# Fitting a helical minibinder to a bacterial patatin

This site on a patatin from Micromonosporaceae mixes exposed aromatic and aliphatic side chains with loops rich in glycine and proline. A binder has to cover the greasy surface without stranding the polar groups that it strips of water. The candidate here was a 94-residue minibinder. Nobody measured binding; every structure and outcome below came from computational prediction.

Target: METALVLGAGGITGIAWHLGLITGLREAGVDLTDAGLVVGTSAGSVTGTLITAGVDPVDAQRLEARLGASDPPIRPDWARGAQAYALLNDEERDPAAIRAAVGALAVSANVIAEEPYVESLARRLPVQQWPERRLLITAVDAGSGEPVVWDRSSGVSLRRAVAASCAVPCIFPAVTIDGRPYMDGGVRSGTNADLAAEARRVVVLAPLAPVRMRGAPAAEIDGLRQRSKVALVAPDDLALAALGPNPFDATRWEPAIEAAIAQGHRVAPEVAAVWLG

Starting binder: HKENSKFYLYEHYYYTEELQDPDEDIDVVIEVLEIFVDVLRKKSEKGRLTKEEVEEYADILIRVAEKHKSITDDEEKKEELQELLEELAEILKQ

Predicted structure:
């Protein structure tokens, strides 16, 4: 495996930032759409699906803008969500026990119904089957707290894998697959970049790295760098201003795209050193 | 190297925008604030945040607490919110 693209969590504005950055890098001569492996977490599973399915990033920008504007309102369970937030910020407990406790909150949360959620997300995906290219989609078993990784051989439909990967605890419903509930892969890591360890060259696009605990865990990046060349790209200050602080604010879509394209041009030399050198 | 040097902007802004709504259930607002104040205190005590980050995080929580304190006519809830504001002030002194 020569190259991997790791696409981190980040909501609607994270998808915009992914697509803009990939576009800007390509304009500057660095084509991340050619990755041999793509790892997608949450927002990154949406972007990863589009990229591995061969959807041009510019076309994807137009499609997502149109569909994002029609999404139903988000209806979080605020109290359970705050409890999940506190658990994820607890540095003393066993991580697996924390994830299981977050899973219990996610399953019990008063949010929108599962099947309408899965259907609304499926409308955003222009493909019905797993692409032939290697795509890994991350999630967490809400019952056990165990991380899971799905690909085209897993026996899980693409639409449900993406929906589960995007199922932020207490904001969206846990997604049932083969009788078990699953939640957002960001509960384990905002990037899950350690899944790219077989690649010699890794680019990580991490929308939440500057603003969320575990948005891009340093241990994952440090571990990869023992055997691989790694570029970690997070929104810079101009991109953060454009994305705004609410990852679900669809009004930020176009500003986020524009800022991400500009950032792609600025970081292209650093990314090229990893991707092409 | 701190892992989430701007962690306060993502979750706290999202909650601040939603929980300042005067129609939000004040019991839910207080419960969320209690949880977030506790997280801030622990992160501050462990040196996970710069002094500037603690101040910015606390300011977000102060704004939510002050908003609801100013609009409720329930004296017990005013006292609960005042206690949270006093706790935030203690965190800021450190």
């Amino acid at each position: 495996m020569e190259t991997a693209l790791v696409l981190g969590a980040g909501g609607i504005t994270g998808i915009a930032w992914h697509l803009g950055l990939i576009t800007g890098l390509r304009e500057a001569g660095v084509d991340l759409t050619d990755a041999g492996l793509v790892v997608g977490t949450s927002a990154g599973s949406v972007t990863g699906t589009l990229i591995t399915a061969g959807v041009d990033p510019v076309d994807a920008q137009r499609l997502e803008a149109r569909l994002g504007a029609s999404d139903p309102p988000i209806r979080p369970d605020w109290a359970r969500g705050a409890q999940a937030y506190a658990l994820l910020n607890d540095e003393e407990r066993d991580p697996a026990a924390i994830r299981a406790a977050v899973g219990a909150l996610a399953v019990s949360a008063n949010v929108i119904a599962e099947e309408p959620y899965v259907e609304s997300l499926a409308r955003r995906l222009p493909v019905q089957q797993w692409p032939e290219r290697r795509l890994l989609i991350t999630a967490v078993d809400a019952g056990s707290g165990e991380p899971v990784v799905w690909d085209r051989s897993s026996g899980v439909s693409l639409r449900r894998a993406v929906a589960a990967s995007c199922a932020v605890p207490c904001i969206f419903p846990a997604v049932t697959i083969d009788g078990r509930p699953y939640m957002d892969g960001g509960v384990r890591s905002g990037t899950n970049a350690d899944l790219a360890a077989e690649a010699r060259r890794v680019v990580v696009l991490a929308p939440l790295a500057p603003v969320r605990m575990r948005g891009a865990p340093a241990a994952e990046i440090d571990g990869l760098r023992q055997r691989s060349k790694v570029a970690l790209v997070a929104p810079d200050d101009l991109a953060l201003a454009a994305l705004g602080p609410n990852p679900f604010d669809a009004t930020r879509w176009e500003p986020a795209i524009e800022a991400a394209i500009a950032q792609g041009h600025r970081v292209a030399p650093e990314v090229a050193a990893v991707w092409l050198g | 190297h701190k892992e989430n040097s701007k962690f306060y902007l993502y979750e706290h802004y999202y909650y601040t925008e939603e929980l300042q709504d005067p129609d939000e259930d004040i019991d839910v607002v207080i419960e969320v604030l209690e949880i977030f104040v506790d997280v801030l205190r622990k992160k501050s005590e462990k040196g996970r945040l710069t002094k500037e980050e603690v101040e910015e995080y606390a300011d977000i929580l102060i704004r939510v607490a002050e908003k609801h304190k100013s609009i409720t006519d329930d004296e017990e809830k005013k006292e609960e919110l005042q206690e949270l504001l006093e706790e935030l002030a203690e965190i800021l002194k450190q």

At the outset, the binder's first helix laid aromatic side chains against target Trp78, Tyr85, Leu208 and Phe248. Its second helix followed the target from Trp78 toward Glu92. Each round mutated the template, meaning the best binder so far.

## Round 1: lysine 6 to arginine, histidine 12 to lysine, isoleucine 35 to tryptophan

The modelled interface deteriorated sharply, and the binder could not be placed reliably. Its Ile35 had rested on target Ala82 and Gln83. An indole may have been too bulky there, although three simultaneous mutations left the cause open.

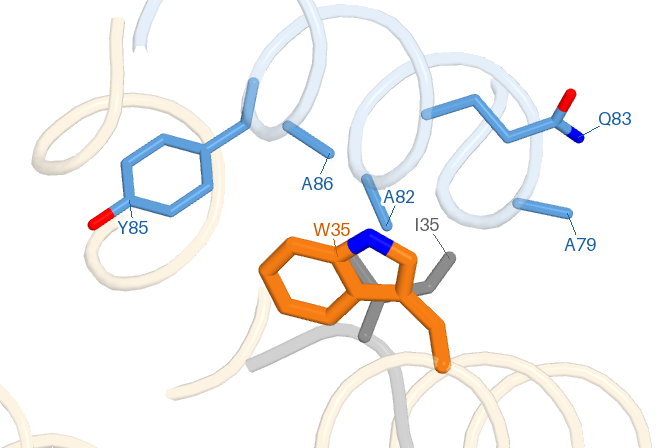
Isoleucine 35 to tryptophan near target Ala82 and Gln83, with the old side chain gray, the new orange and target residues blue. The close-ups each come from a single predicted structure, whose polar contacts are dashed; a bond that most other predictions lack is treated as absent in the text.

## Round 2: tyrosine 14 to phenylalanine, isoleucine 35 to phenylalanine

This pair brought a predicted loss. Binder Phe35 added target Ala86 to its contacts, but the binder moved, and position 14 let go of target Trp78, Asn246 and Phe248. Either the missing hydroxyl or the added bulk could have been responsible.

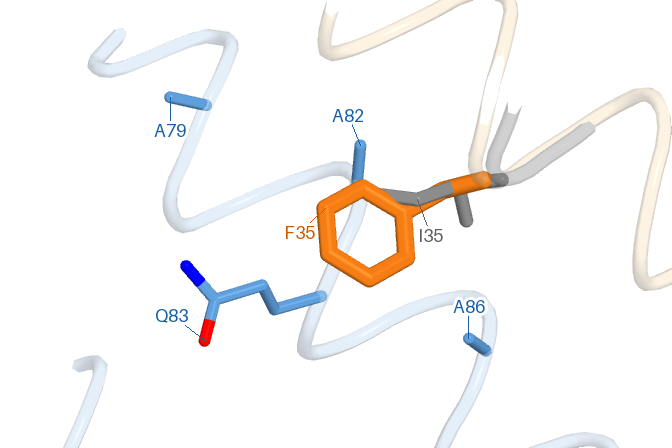
Isoleucine 35 to phenylalanine beside target Ala82, Gln83 and Ala86.

## Round 3: phenylalanine 7 to methionine, lysine 43 to leucine

The prediction hardly changed. Binder position 7 exchanged packing against target Tyr85, Val211 and Arg212 for a backbone hydrogen bond to Met213. Position 43 lost its hydrogen bond to target Asn89 and salt bridge to Glu91, perhaps offset by new bonds along the first helix. The template stayed.

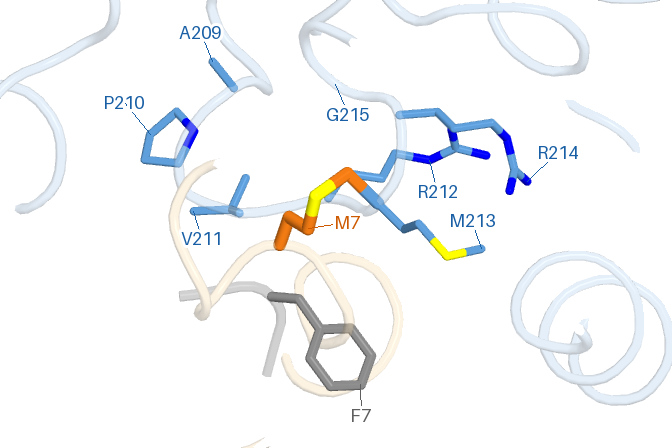
Phenylalanine 7 to methionine near target Val211, Arg212 and Met213.

## Round 4: phenylalanine 7 to valine, glutamate 24 to aspartate

The modelled interface held about level, and neither mutation was kept. Binder Val7 only grazed target Tyr85 and Asn89, while position 24 lost a marginal contact. In this pose, the ring at position 7 apparently contributed little.

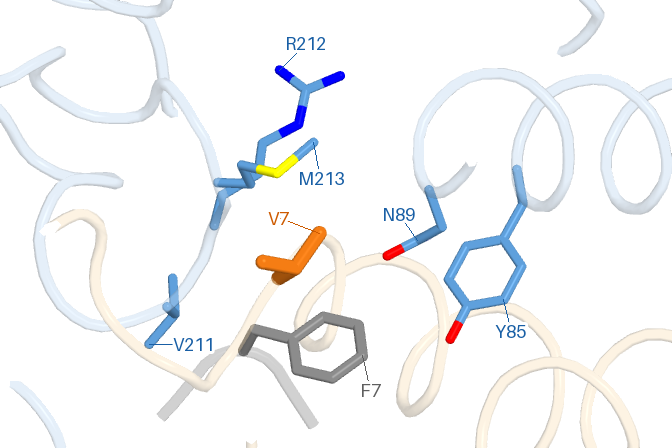
Phenylalanine 7 to valine with target Tyr85, Asn89 and Val211.

## Round 5: phenylalanine 7 to leucine, tyrosine 14 to alanine

Neither a clear gain nor a loss was predicted, so the template stood. The binder shifted, taking Leu7 to target Ala209, Ala216 and Pro217, while its Ala14 made no lasting contact. The contacts did not explain why removing the whole ring was tolerated.

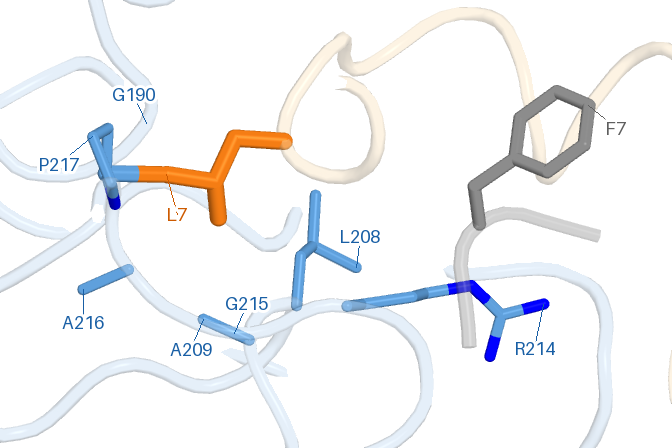
Phenylalanine 7 to leucine near target Ala209 and Pro217, with the old binder superposed on the new pose.

## Round 6: tyrosine 8 to serine, glutamate 11 to glutamine, valine 32 to leucine

A large predicted loss followed. Binder Leu32 kept valine's partners, but position 11 stopped packing against target Tyr85. The binder's Tyr10 and Tyr14 also lost target Leu208 and Phe248, respectively, suggesting that the first helix had loosened.

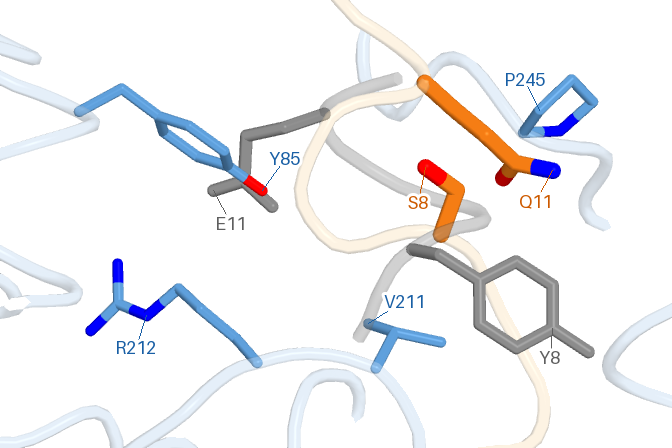
Tyrosine 8 to serine and glutamate 11 to glutamine with target Tyr85, Val211 and Pro245.

## Round 7: lysine 6 to tryptophan, tyrosine 13 to phenylalanine, glutamate 18 to valine, valine 28 to tryptophan

Here the modelled interface deteriorated badly. Binder position 6 gave up its salt bridge to target Asp237 and moved to Gly186 and Val187. In the altered pose, binder Phe13 occupied the patch Tyr14 had covered, and Tyr10 left target Leu208 and Val211. Extra hydrophobic surface was evidently not enough.

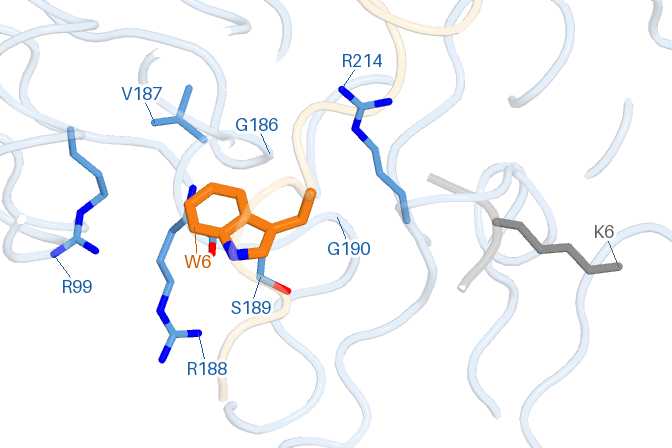
Lysine 6 to tryptophan near target Gly186 and Val187, with the old binder superposed on the new pose.

## Round 8: asparagine 4 to glycine, lysine 6 to arginine, tyrosine 15 to phenylalanine, isoleucine 35 to aspartate

The predicted loss was severe. The binder shifted, with positions 4 and 15 losing target Met213 and Trp78, respectively, and position 6 its salt bridge. Binder Asp35 scarcely reached target Ala82 and Gln83, where a short carboxylate was probably a poor substitute for nonpolar packing.

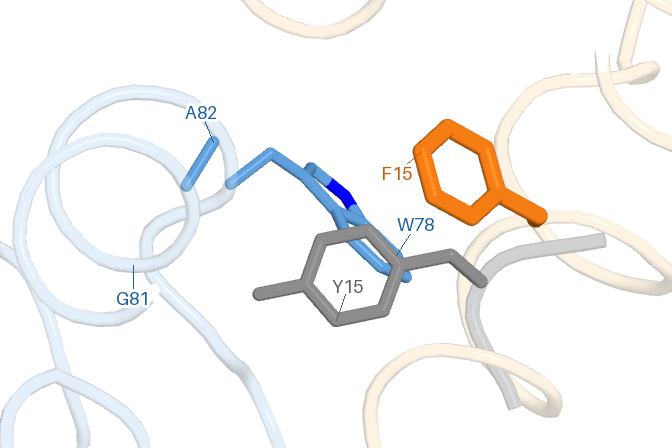
Tyrosine 15 to phenylalanine beside target Trp78, Gly81 and Ala82.

## Round 9: lysine 6 to glutamate, isoleucine 35 to leucine, valine 39 to alanine, lysine 43 to glutamine

This combination gave a heavy predicted loss and no trustworthy placement. Binder Ile35, Val39 and Lys43 had lined the target from Ala82 to Glu91, so altering all three may have weakened the second helix's hold.

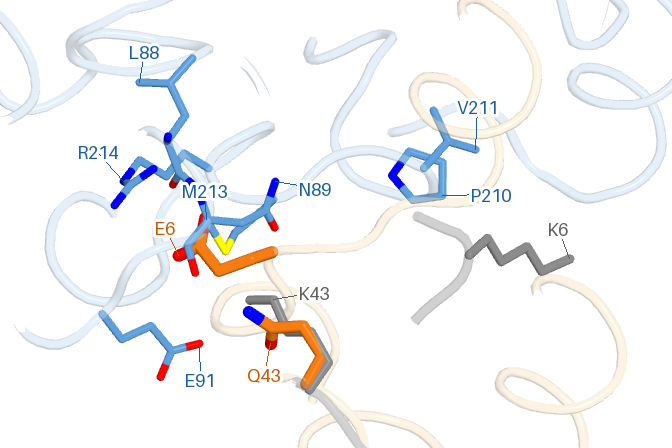
Lysine 6 to glutamate and lysine 43 to glutamine, superposed on the earlier pose, near target Val211, Asn89 and Glu91.

## Round 10: lysine 6 to glutamate, glutamate 11 to tyrosine

The modelled interface improved, and this variant became the template. Binder Glu11 had rested against target Tyr85 alone; the tyrosine packed among Gly81, Tyr85, Leu88 and Ile171 and hydrogen-bonded to the Pro169 backbone. A ring tipped with a hydroxyl plausibly suited this nonpolar recess with its available backbone partner.

The binder also resettled. Its position 6 left target Val211 and Asp237 for Gly215, its Phe7 reached target Val168 and Pro169, and its Ser5 bonded to the backbone of target Gly186. Neither mutation was tested alone.

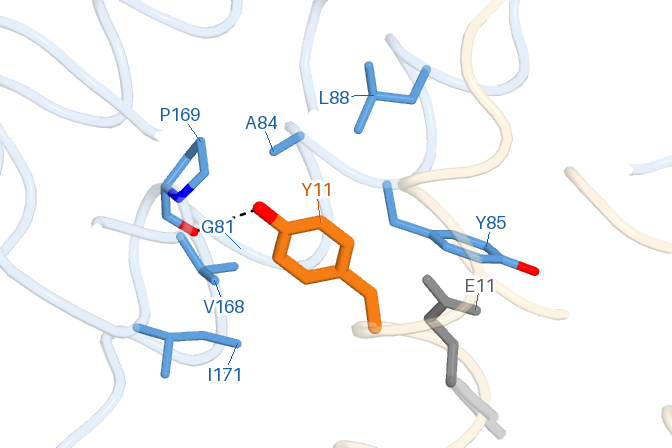
Glutamate 11 to tyrosine among target Tyr85, Leu88, Pro169 and Ile171.

## Round 11: tyrosine 14 to tryptophan, valine 28 to tryptophan

Against the new template, the predicted loss was large. Binder Trp14 gained target Pro247 and a hydrogen bond to Asn246, while binder Trp28 stayed on target Trp78. However, the binder's Tyr15 and Glu18 lost hydrogen bonds and its Leu19 lost packing, as though the larger rings had displaced their neighbours.

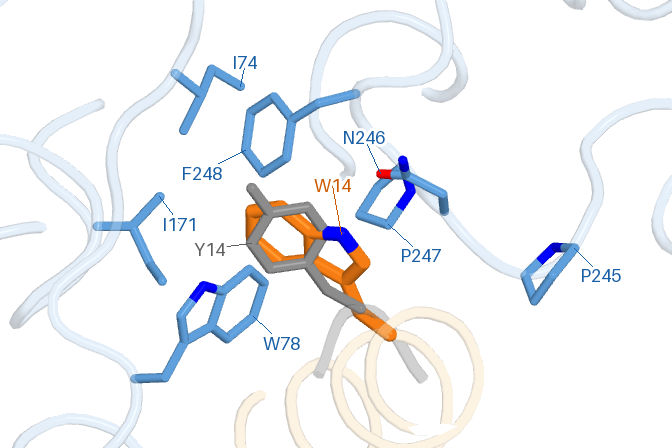
Tyrosine 14 to tryptophan among target Trp78, Asn246 and Phe248.

## Round 12: phenylalanine 7 to lysine, valine 39 to tyrosine

The modelled interface deteriorated steeply. Binder Phe7 had been nestled among target Val168, Pro169, Asp184, Gly186 and Val187; lysine, costly to bury, left that pocket as the binder moved. Binder Tyr39 retained target Asn89 but lost Tyr85 and Ala86.

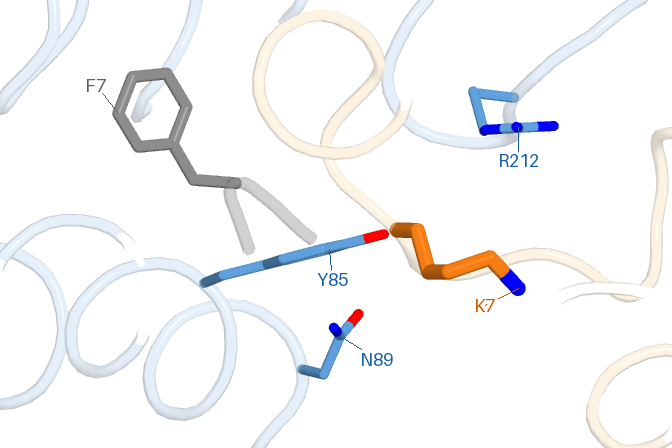
Phenylalanine 7 to lysine near target Tyr85 and Asn89, with the old binder superposed on the new pose.

## Round 13: phenylalanine 7 to tyrosine, tyrosine 11 to arginine, arginine 48 to lysine

A loss was predicted. Binder Lys48 preserved the salt bridge to target Glu91, but the pose changed and positions 7 and 11 both vacated their pockets. Added polarity at either could have been the trouble.

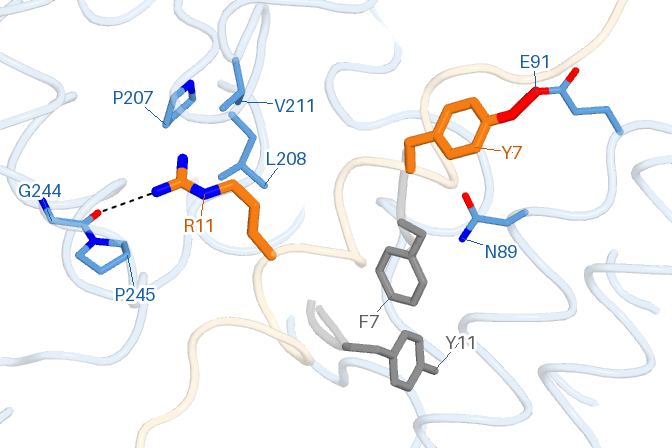
Phenylalanine 7 to tyrosine and tyrosine 11 to arginine with target Asn89 and Leu208, the old binder superposed on the new pose.

## Round 14: leucine 9 to valine, tyrosine 11 to glutamate, glutamate 17 to valine, glycine 47 to glutamate

The modelled interface deteriorated. Restored to glutamate, binder position 11 merely brushed target Tyr85 and Leu88, and binder Phe7 slipped off target Val168 and Pro169. This supported, without proving, the idea that Tyr11 anchored the pose.

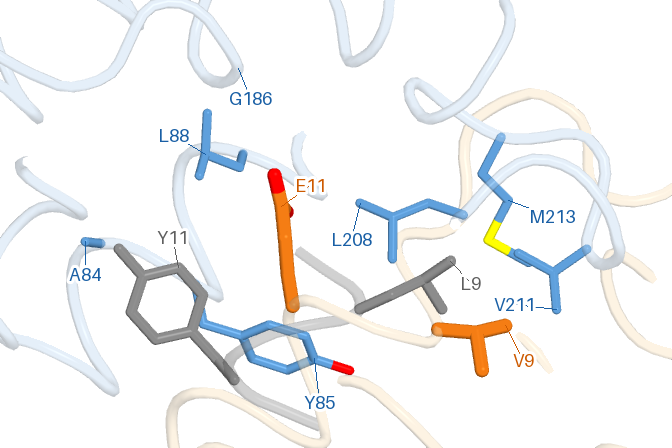
Tyrosine 11 to glutamate and leucine 9 to valine with target Tyr85, Leu88 and Met213.

## Round 15: glutamate 3 to glutamine, serine 5 to lysine, tyrosine 8 to alanine, tyrosine 10 to leucine

These mutations produced a predicted gain, and all four entered the template. Binder Ala8 still met target Tyr85, and binder Leu10 kept target Leu208 and Pro247, although positions 5 and 10 surrendered hydrogen bonds to the target backbone. Smaller side chains may have let the helix seat better, since binder Phe7 gained target Ala9 and binder Tyr14 gained target Pro247.

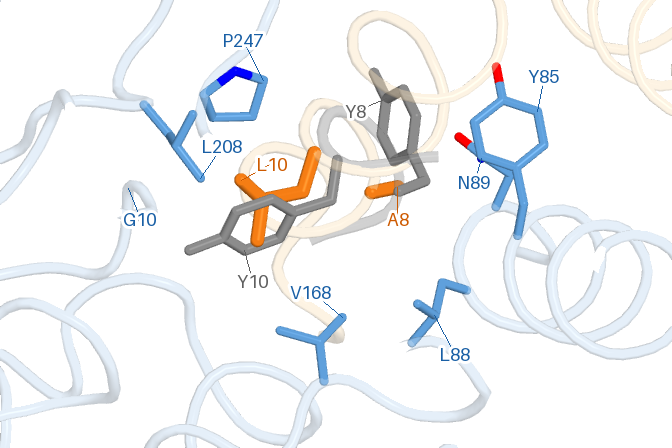
Tyrosine 10 to leucine and tyrosine 8 to alanine near target Tyr85, Leu208 and Pro247.

## Round 16: histidine 12 to phenylalanine, tyrosine 13 to arginine, glutamate 24 to histidine

The modelled interface improved, and all three were kept. Binder Phe12 stayed against target Tyr85, while binder Arg13 remained peripheral. Binder His24 packed against target Trp78, which glutamate had only skimmed, and binder Lys5 formed a salt bridge with target Glu91. Both ring packing and charge pairing may have helped.

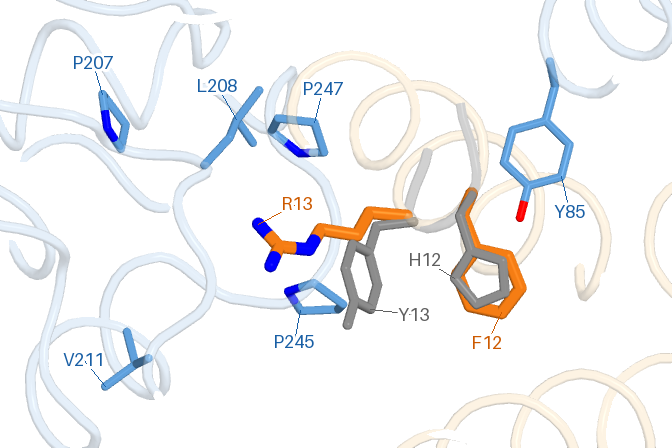
Tyrosine 13 to arginine and histidine 12 to phenylalanine with target Tyr85, Pro245 and Pro247.

## The final design and what the target favors

The round 16 design was the best overall, with a confidently modelled interface and a large predicted gain over the start.

Final binder: HKQNKEFALLYFRYYTEELQDPDHDIDVVIEVLEIFVDVLRKKSEKGRLTKEEVEEYADILIRVAEKHKSITDDEEKKEELQELLEELAEILKQ

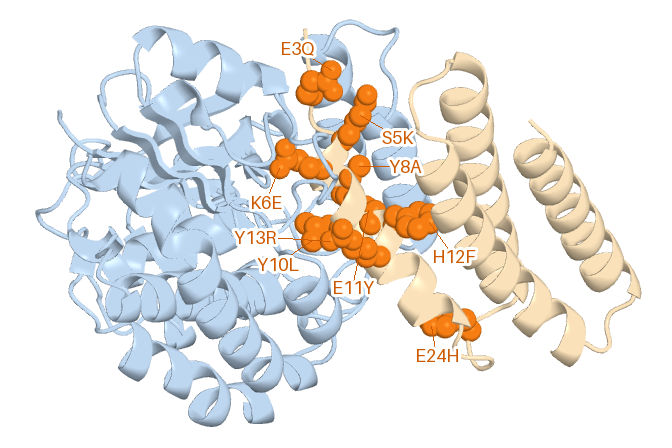
The final complex, with the target pale blue, the binder pale orange and side chains that differ from the start as orange spheres.

The predictions favored a first helix with phenylalanine at position 7 against target Val168 and Pro169, and tyrosine at 11 combining packing with a hydrogen bond to the target backbone. Position 7 appeared tolerant only before it found its pocket. Binder Tyr14 and Tyr15, supported by Glu18, Leu19 and His24, surrounded target Trp78, while alanine at 8 and leucine at 10 sufficed between the larger rings.

On the second helix, the models favored retaining aliphatic residues at 28, 32, 35 and 39, with basic residues at 46 and 48 facing target Glu92 and Glu91. They argued against charge at 7 or 11, tryptophan at 14 or 28, and aromatics at 35 or 39, though each of those warnings came from mutations made in combination.